# Side-chain swaps in a nanobody against a Methanomicrobia metal-binding protein

The target, a metal-binding protein from Methanomicrobia (possibly one domain of it): MKKEELVHLHMLLAQLKRYCEDGELGWDFEKYNGLGITPFQVHRSKEEHKQAIFVLGTELASMTAKNHFSET

The starting nanobody, numbered sequentially along its chain: QWQLVESGGGLVQAGGSLRLSCTASGFTGIPVLMAWYRQTAGNEREWVAFIVLSSLTLYAKSVKGRFTISRDNAKNTVYLQMNSLKPEDTAVYYCATLVLDFASREVYLYWGQGTPVTVSS

In silico complex, binder last:
Amino acid sequence: MKKEELVHLHMLLAQLKRYCEDGELGWDFEKYNGLGITPFQVHRSKEEHKQAIFVLGTELASMTAKNHFSET
Amino acid sequence: QWQLVESGGGLVQAGGSLRLSCTASGFTGIPVLMAWYRQTAGNEREWVAFIVLSSLTLYAKSVKGRFTISRDNAKNTVYLQMNSLKPEDTAVYYCATLVLDFASREVYLYWGQGTPVTVSS
Repeated sequence: MKKEELVHLHMLLAQLKRYCEDGELGWDFEKYNGLGITPFQVHRSKEEHKQAIFVLGTELASMTAKNHFSET
Repeated sequence: QWQLVESGGGLVQAGGSLRLSCTASGFTGIPVLMAWYRQTAGNEREWVAFIVLSSLTLYAKSVKGRFTISRDNAKNTVYLQMNSLKPEDTAVYYCATLVLDFASREVYLYWGQGTPVTVSS
């Protein structure tokens, strides 16, 4: 994937993260937040954005597995 | 090894509706989300919508309120219901899936072949 595509995907996942944080679910993305990597840091490398996407995607998947009620 | 197959595209008049389908098959990684993108000639692919798991959805501003993404996990199928279609919606629509490989810690984005949609005025 190109860096620009990774940054775009990172921005979309960050929007979803905000939705999850603001909803009744109250999800906390501690590991992602601890990276200090955001989509708006365009100077970050392709690999840094990929790492952020992986960590954020992993936390999304983990929290879904813990909450069987939203699984369908 | 993920395969994505889109269907449901075609020719429709403005104001009409179409429902696109995308069926996923494969044996590696865990899909985090499925998405729809679209592309017009000479332009980059534009994100349209995505869905996480079956319930968490987000839409592009240009389609919000007109398009609905949904997912049937039992069939590994994602849908895009497109209502109140406009000529500006004319594009090739692509299904995509984001897969995380926990063994390699890699991120993969897989694409379907695309299904063309033409909205006539």

Every structure and binding outcome here is computed, with no measurement behind it.

## Step 1: D101V and E106K

If the D101V/E106K variant were made, would it lose grip on the target?

Yes, its grip is predicted to loosen. In the binder's CDR3 loop, E106 forms a salt bridge with target K50, while D101 grazes target F54. The variant cannot be placed reliably. Setting lysine against lysine is a likely cause, though the swaps are not tested separately.

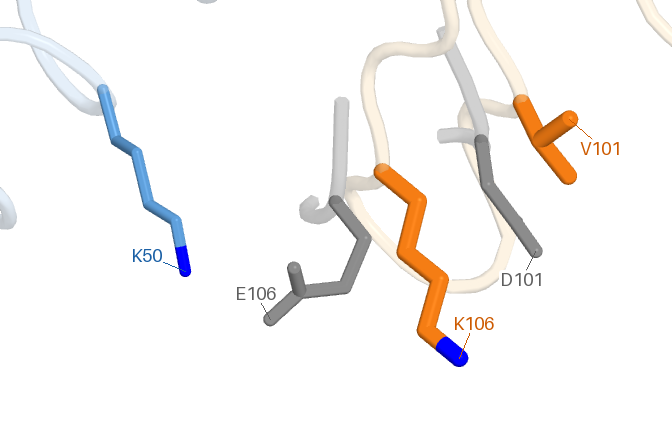
E106K and D101V near target K50, with old side chains gray, new ones orange and target residues blue. The close-ups each come from a single predicted structure, whose polar contacts are dashed; some don't hold up in repeat predictions, and the text doesn't count them.

## Step 2: D101P and F102R

Would trading the working design, still the starting sequence, for the D101P/F102R variant improve binding?

No, the prediction is a setback. The ring of binder F102 lies against target F54 and T58, and the variant has no dependable pose. Arginine may suit that patch poorly, or proline may distort CDR3.

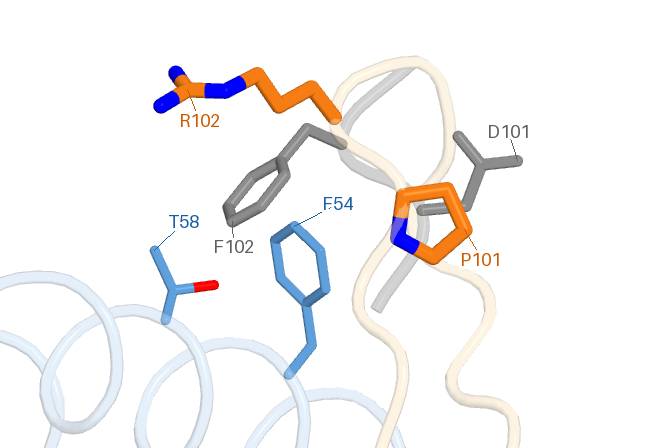
F102R and D101P beside target F54 and T58.

## Step 3: A103S

Is the effect of A103S on predicted affinity positive, negative, or null?

Essentially null. Neither alanine nor serine at this CDR3 position keeps in touch with the target, so the added hydroxyl probably has no partner there. The swap is not kept.

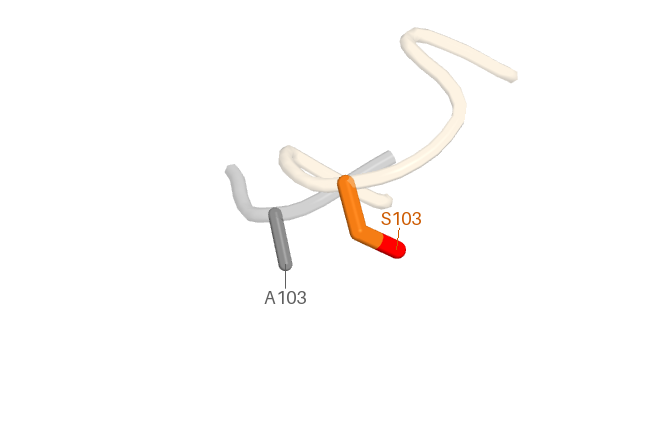
A103S, with no target residue near enough to draw.

## Step 4: E106R

Would a nanobody carrying E106R lose its hold on the target?

Yes, its modelled hold weakens. The glutamate that pairs with target K50 becomes positively charged, and no convincing complex emerges. With only one swap involved, this suggests that the binder needs the acid at position 106.

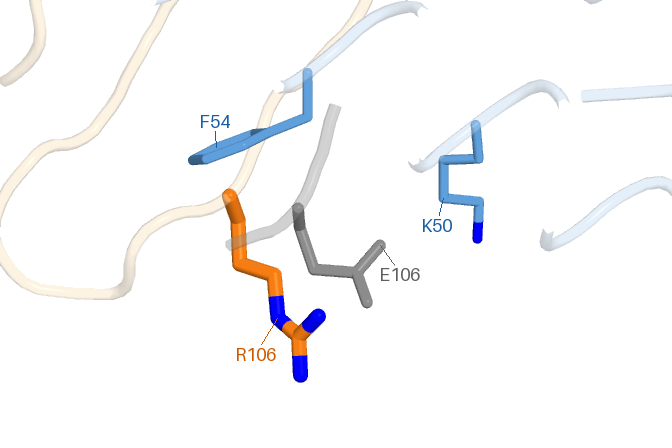
E106R laid onto the earlier design's pose, with target K50 and F54.

## Step 5: L58R

Would replacing the working design with the L58R variant give a better binder?

No, it is a predicted setback. L58, in the binder's CDR2, rests against target Q15, whereas the arginine variant finds no clear placement. A long, charged side chain may be hard to accommodate against this helix.

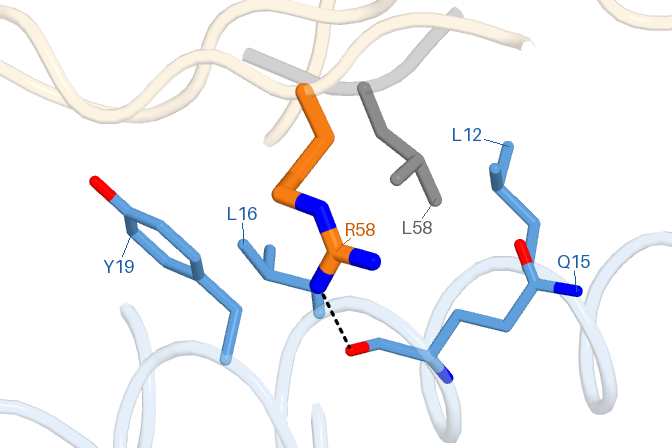
L58R near target L12, Q15, L16 and Y19.

## Step 6: R105W and E106L

Is the joint effect of R105W and E106L on computed affinity positive, negative, or null?

Negative. Binder R105 leans on target F54, and its neighbor E106 pairs with target K50. Two hydrophobic replacements remove both charges and leave the pose uncertain. Either could be responsible, and the starting sequence remains the working design.

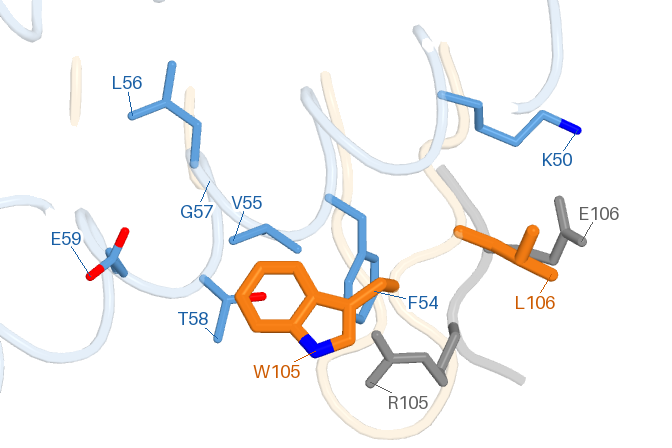
R105W and E106L laid onto the earlier design's pose, with target K50 and F54 through E59.

## Step 7: L53G

If the L53G variant were made, would it lose grip?

No, its grip is expected to tighten, and it becomes the working design. Leucine at this CDR2 position sits against target T64, which glycine only brushes. Reduced contact does not explain the gain, though glycine's flexibility might let the loop settle differently.

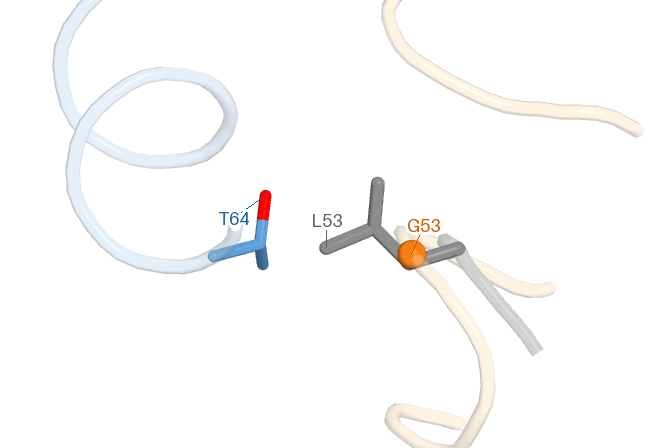
L53G beside target T64.

## Step 8: S54E

Would adding S54E improve the working design?

No, it is predicted to be a lateral change and is left out. In CDR2, serine has no lasting contact, while glutamate reaches target H68. Binder L58 also gains target L16. However, binder Y37 loses its hydrogen bond to target H8, and binder V52 and L109 leave target L16 and M1, respectively. Gains and losses plausibly cancel.

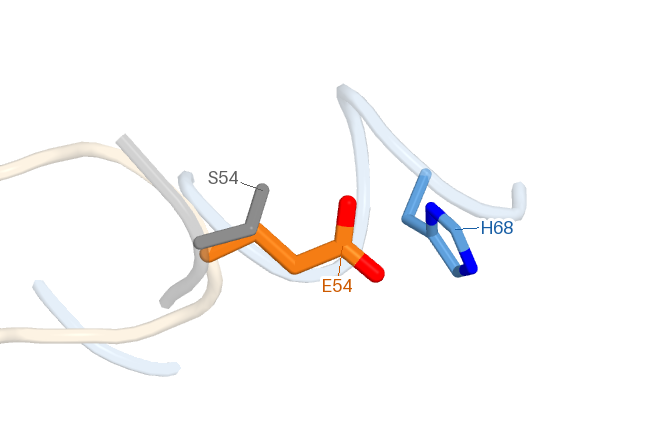
S54E beside target H68.

## Step 9: L100I

Is the effect of L100I on modelled affinity positive, negative, or null?

Negative, so leucine stays. Both isomers at this CDR3 position cover target F54 and G57. Binder V52 gains target T64 and binder L98 gains target L9, but the hydrogen bond from binder Y37 to target H8 disappears. Isoleucine branches closer to the backbone, which may nudge the wider interface out of register.

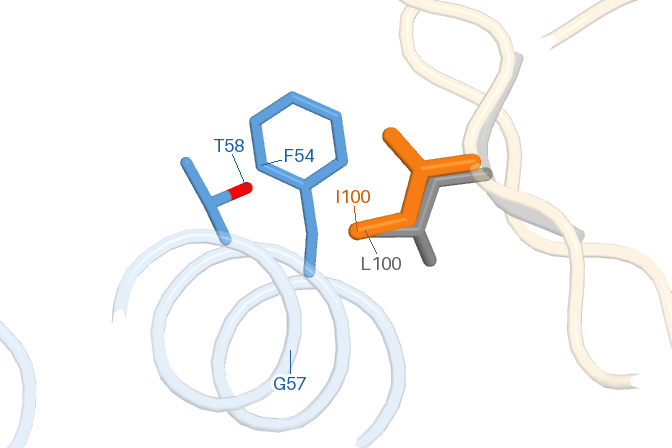
L100I against target F54, G57 and T58.

## Step 10: F50R and E106W

Would F50R and E106W together loosen the nanobody's grip?

Yes, its predicted grip loosens greatly. F50 in CDR2 lies on target L12 and L16, a greasy surface ill suited to arginine, and tryptophan cannot replace binder E106's salt bridge to target K50. Both swaps may contribute, but there is no trustworthy pose to inspect.

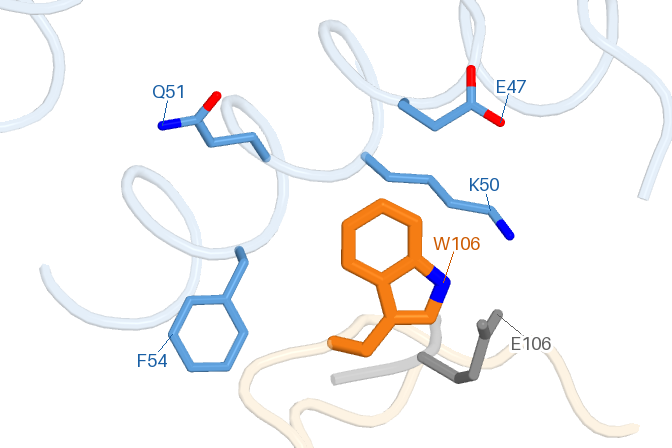
E106W near target E47, K50, Q51 and F54.

## Step 11: P31I, G53L, T57A and L58Q

Would exchanging the working design for the P31I/G53L/T57A/L58Q variant improve binding?

Yes, an improvement is predicted, and all four swaps carry forward. In CDR2, where L58 simply rests on target Q15, Q58 hydrogen-bonds to it and lies against target L16 and Y19. Restored L53 again meets target T64, and T57A gives up a faint contact with target L16. Position 31, in CDR1, has no stable contact either way. Glutamine's uncharged, polar amide is an appealing explanation, but its contribution is not isolated.

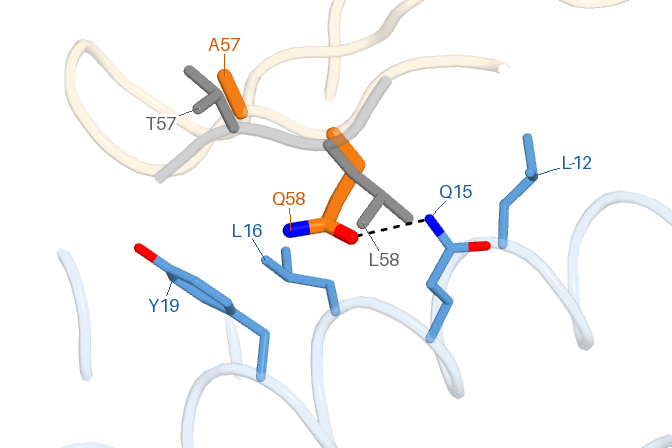
L58Q and T57A near target L12, Q15, L16 and Y19.

## Step 12: R105W

Is the effect of R105W alone on predicted affinity positive, negative, or null?

Strongly negative, so arginine stays. Both side chains lie against target F54, so the contacts do not account for the drop. A rigid indole may fit this part of CDR3 less well than a flexible, charged chain.

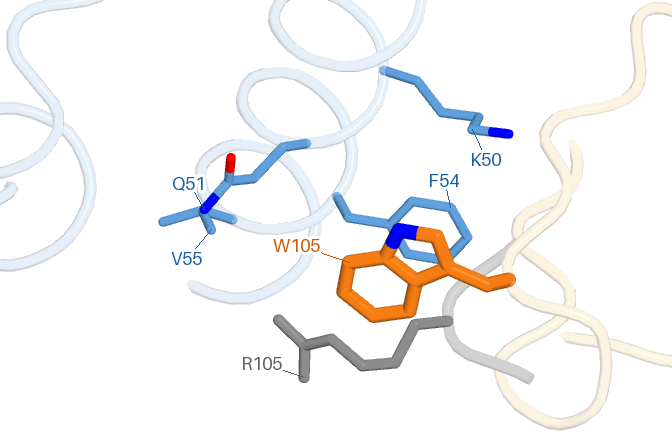
R105W near target K50, Q51, F54 and V55.

## Step 13: I30L and V52F

If the I30L/V52F variant were made, would its grip slacken?

No, its computed grip tightens, and it becomes the working design. V52 in CDR2 meets only target L16, whereas F52 reaches target L13, L16, G57, L60 and A61, apparently filling a hydrophobic groove between helices. Meanwhile binder V32 loses target G57, and binder L56 loses target C20 and W27. Position 30, in CDR1, has no persistent contact before or after, so the ring is the likelier contributor, though it is never tested alone.

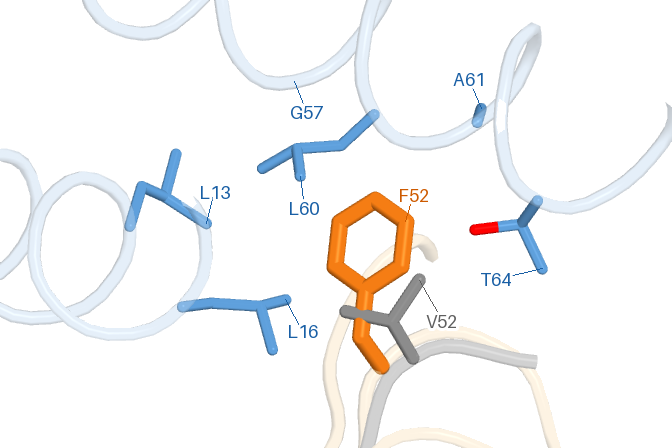
V52F among target L13, L16, G57, L60, A61 and T64.

## Step 14: F50E and L53Y

Would moving to the F50E/L53Y variant improve on the working design?

No, the prediction is a large setback. Binder E50 still lies on target L12 and L16, probably paying to bury a charge where phenylalanine suits the surface. Binder Y53 keeps leucine's contact with target T64 but not A61. Binder F52 also loses target L13, binder L56 loses target L16, and binder Q58 loses its hydrogen bond to target Q15. The cost cannot be divided between these CDR2 swaps.

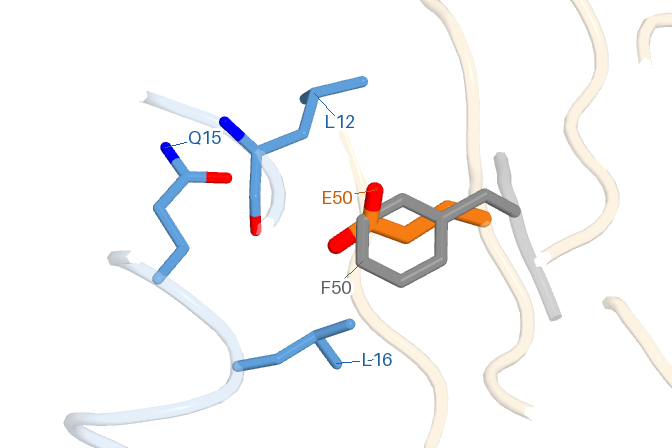
F50E beside target L12, Q15 and L16.

## Step 15: L53A and E106Y

Is the combined effect of L53A and E106Y on expected affinity positive, negative, or null?

Strongly negative. Alanine shortens a CDR2 side chain that touches target A61 and T64, while tyrosine removes the CDR3 charge facing target K50. Either loss could matter, and the variant's placement is too uncertain to show new contacts.

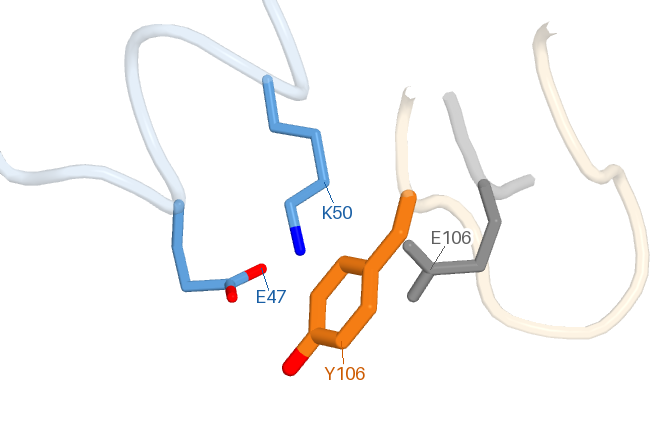
E106Y laid onto the earlier design's pose, with target E47 and K50.

## Step 16: L33V, L98W, D101N and L109F

Would the L33V/L98W/D101N/L109F variant lose grip on the target?

Yes, its modelled grip loosens sharply, and none of the swaps is kept. In CDR3, L98 only skims target L9, L13 and I53, while W98 presses on target H8, L9 and L12 and hydrogen-bonds to the backbone of target E5. L109F keeps target M1 and trades L9 for E5, and D101N leaves a glancing contact with target F54 unchanged. In CDR1, L33V exchanges a light touch on target L13 for packing against L9.

Elsewhere, binder W47 gains target Q15 and binder V107 gains target M1 and L6, but V107 loses target I53 and binder L100 loses target G57. The added bulk may pull CDR3 away from that helix, at a cost the new contacts do not repay.

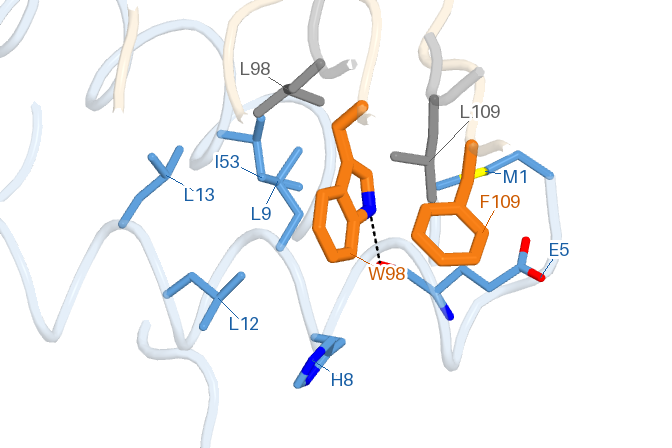
L98W and L109F near target M1, E5, H8, L9, L12, L13 and I53.

## Step 17: E106Y

Would E106Y alone improve the working design?

No, it is a large predicted setback. The salt bridge to target K50 vanishes, tyrosine finds no steady partner, and the binder shifts, with its V107 also leaving K50. This suggests that the charge pair helps hold CDR3 in position.

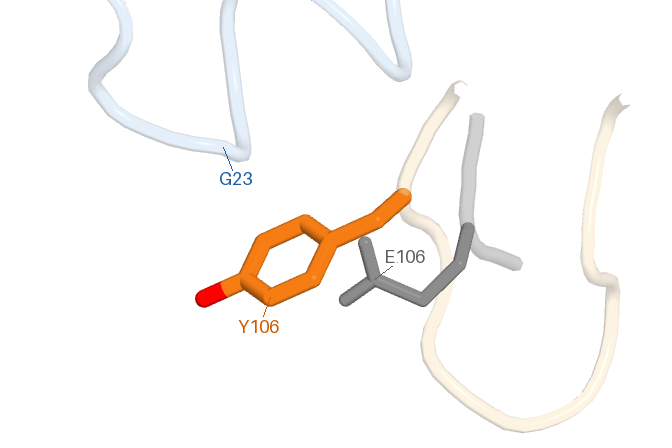
E106Y with the old binder laid onto the new pose, showing target G23.

## The resulting design

The best design comes from step 13 and is predicted to bind far better than the start. It carries I30L, P31I, V52F, T57A and L58Q, with L53G having been reversed.

Its sequence: QWQLVESGGGLVQAGGSLRLSCTASGFTGLIVLMAWYRQTAGNEREWVAFIFLSSLAQYAKSVKGRFTISRDNAKNTVYLQMNSLKPEDTAVYYCATLVLDFASREVYLYWGQGTPVTVSS

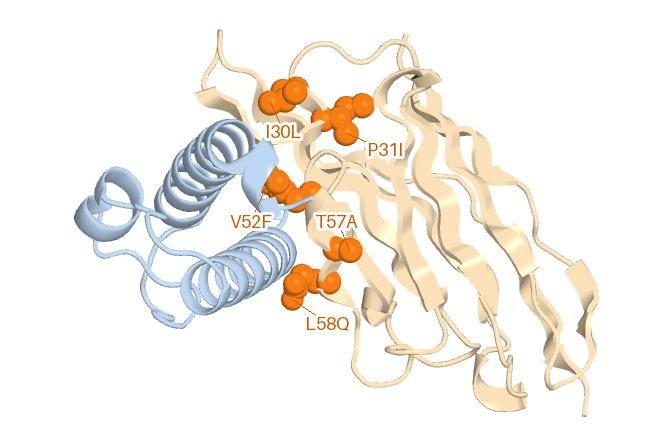
The whole final complex, with the target pale blue, the binder pale orange and side chains that differ from the start as orange spheres.

## What this target wants from a binder

The predictions favor hydrophobic coverage of the target's helices, supported by a few polar pairings. In CDR2, they favor aromatic F50 over target L12 and L16, aromatic F52 in the groove between target L13 and L60, and neutral Q58 bonding to target Q15, although the evidence for all three comes from combined swaps. Binder position 53 appears in improved designs as both glycine and leucine. Framework Y37 hydrogen-bonds to target H8, and framework W47 covers target H8 and L12.

In CDR3, they favor an acid at position 106 opposite target K50: every variant lacking that glutamate fares worse. Around target F54, they favor keeping the binder's hydrophobic L100, F102 and V107, along with arginine at 105.

The predictions argue against arginine at binder position 58, isoleucine at 100 and tryptophan at 105. Less directly, they disfavor charges at 50 and 102 and added bulk at 98 and 109. Extra contacts alone do not ensure better predicted binding, especially when existing ones are displaced.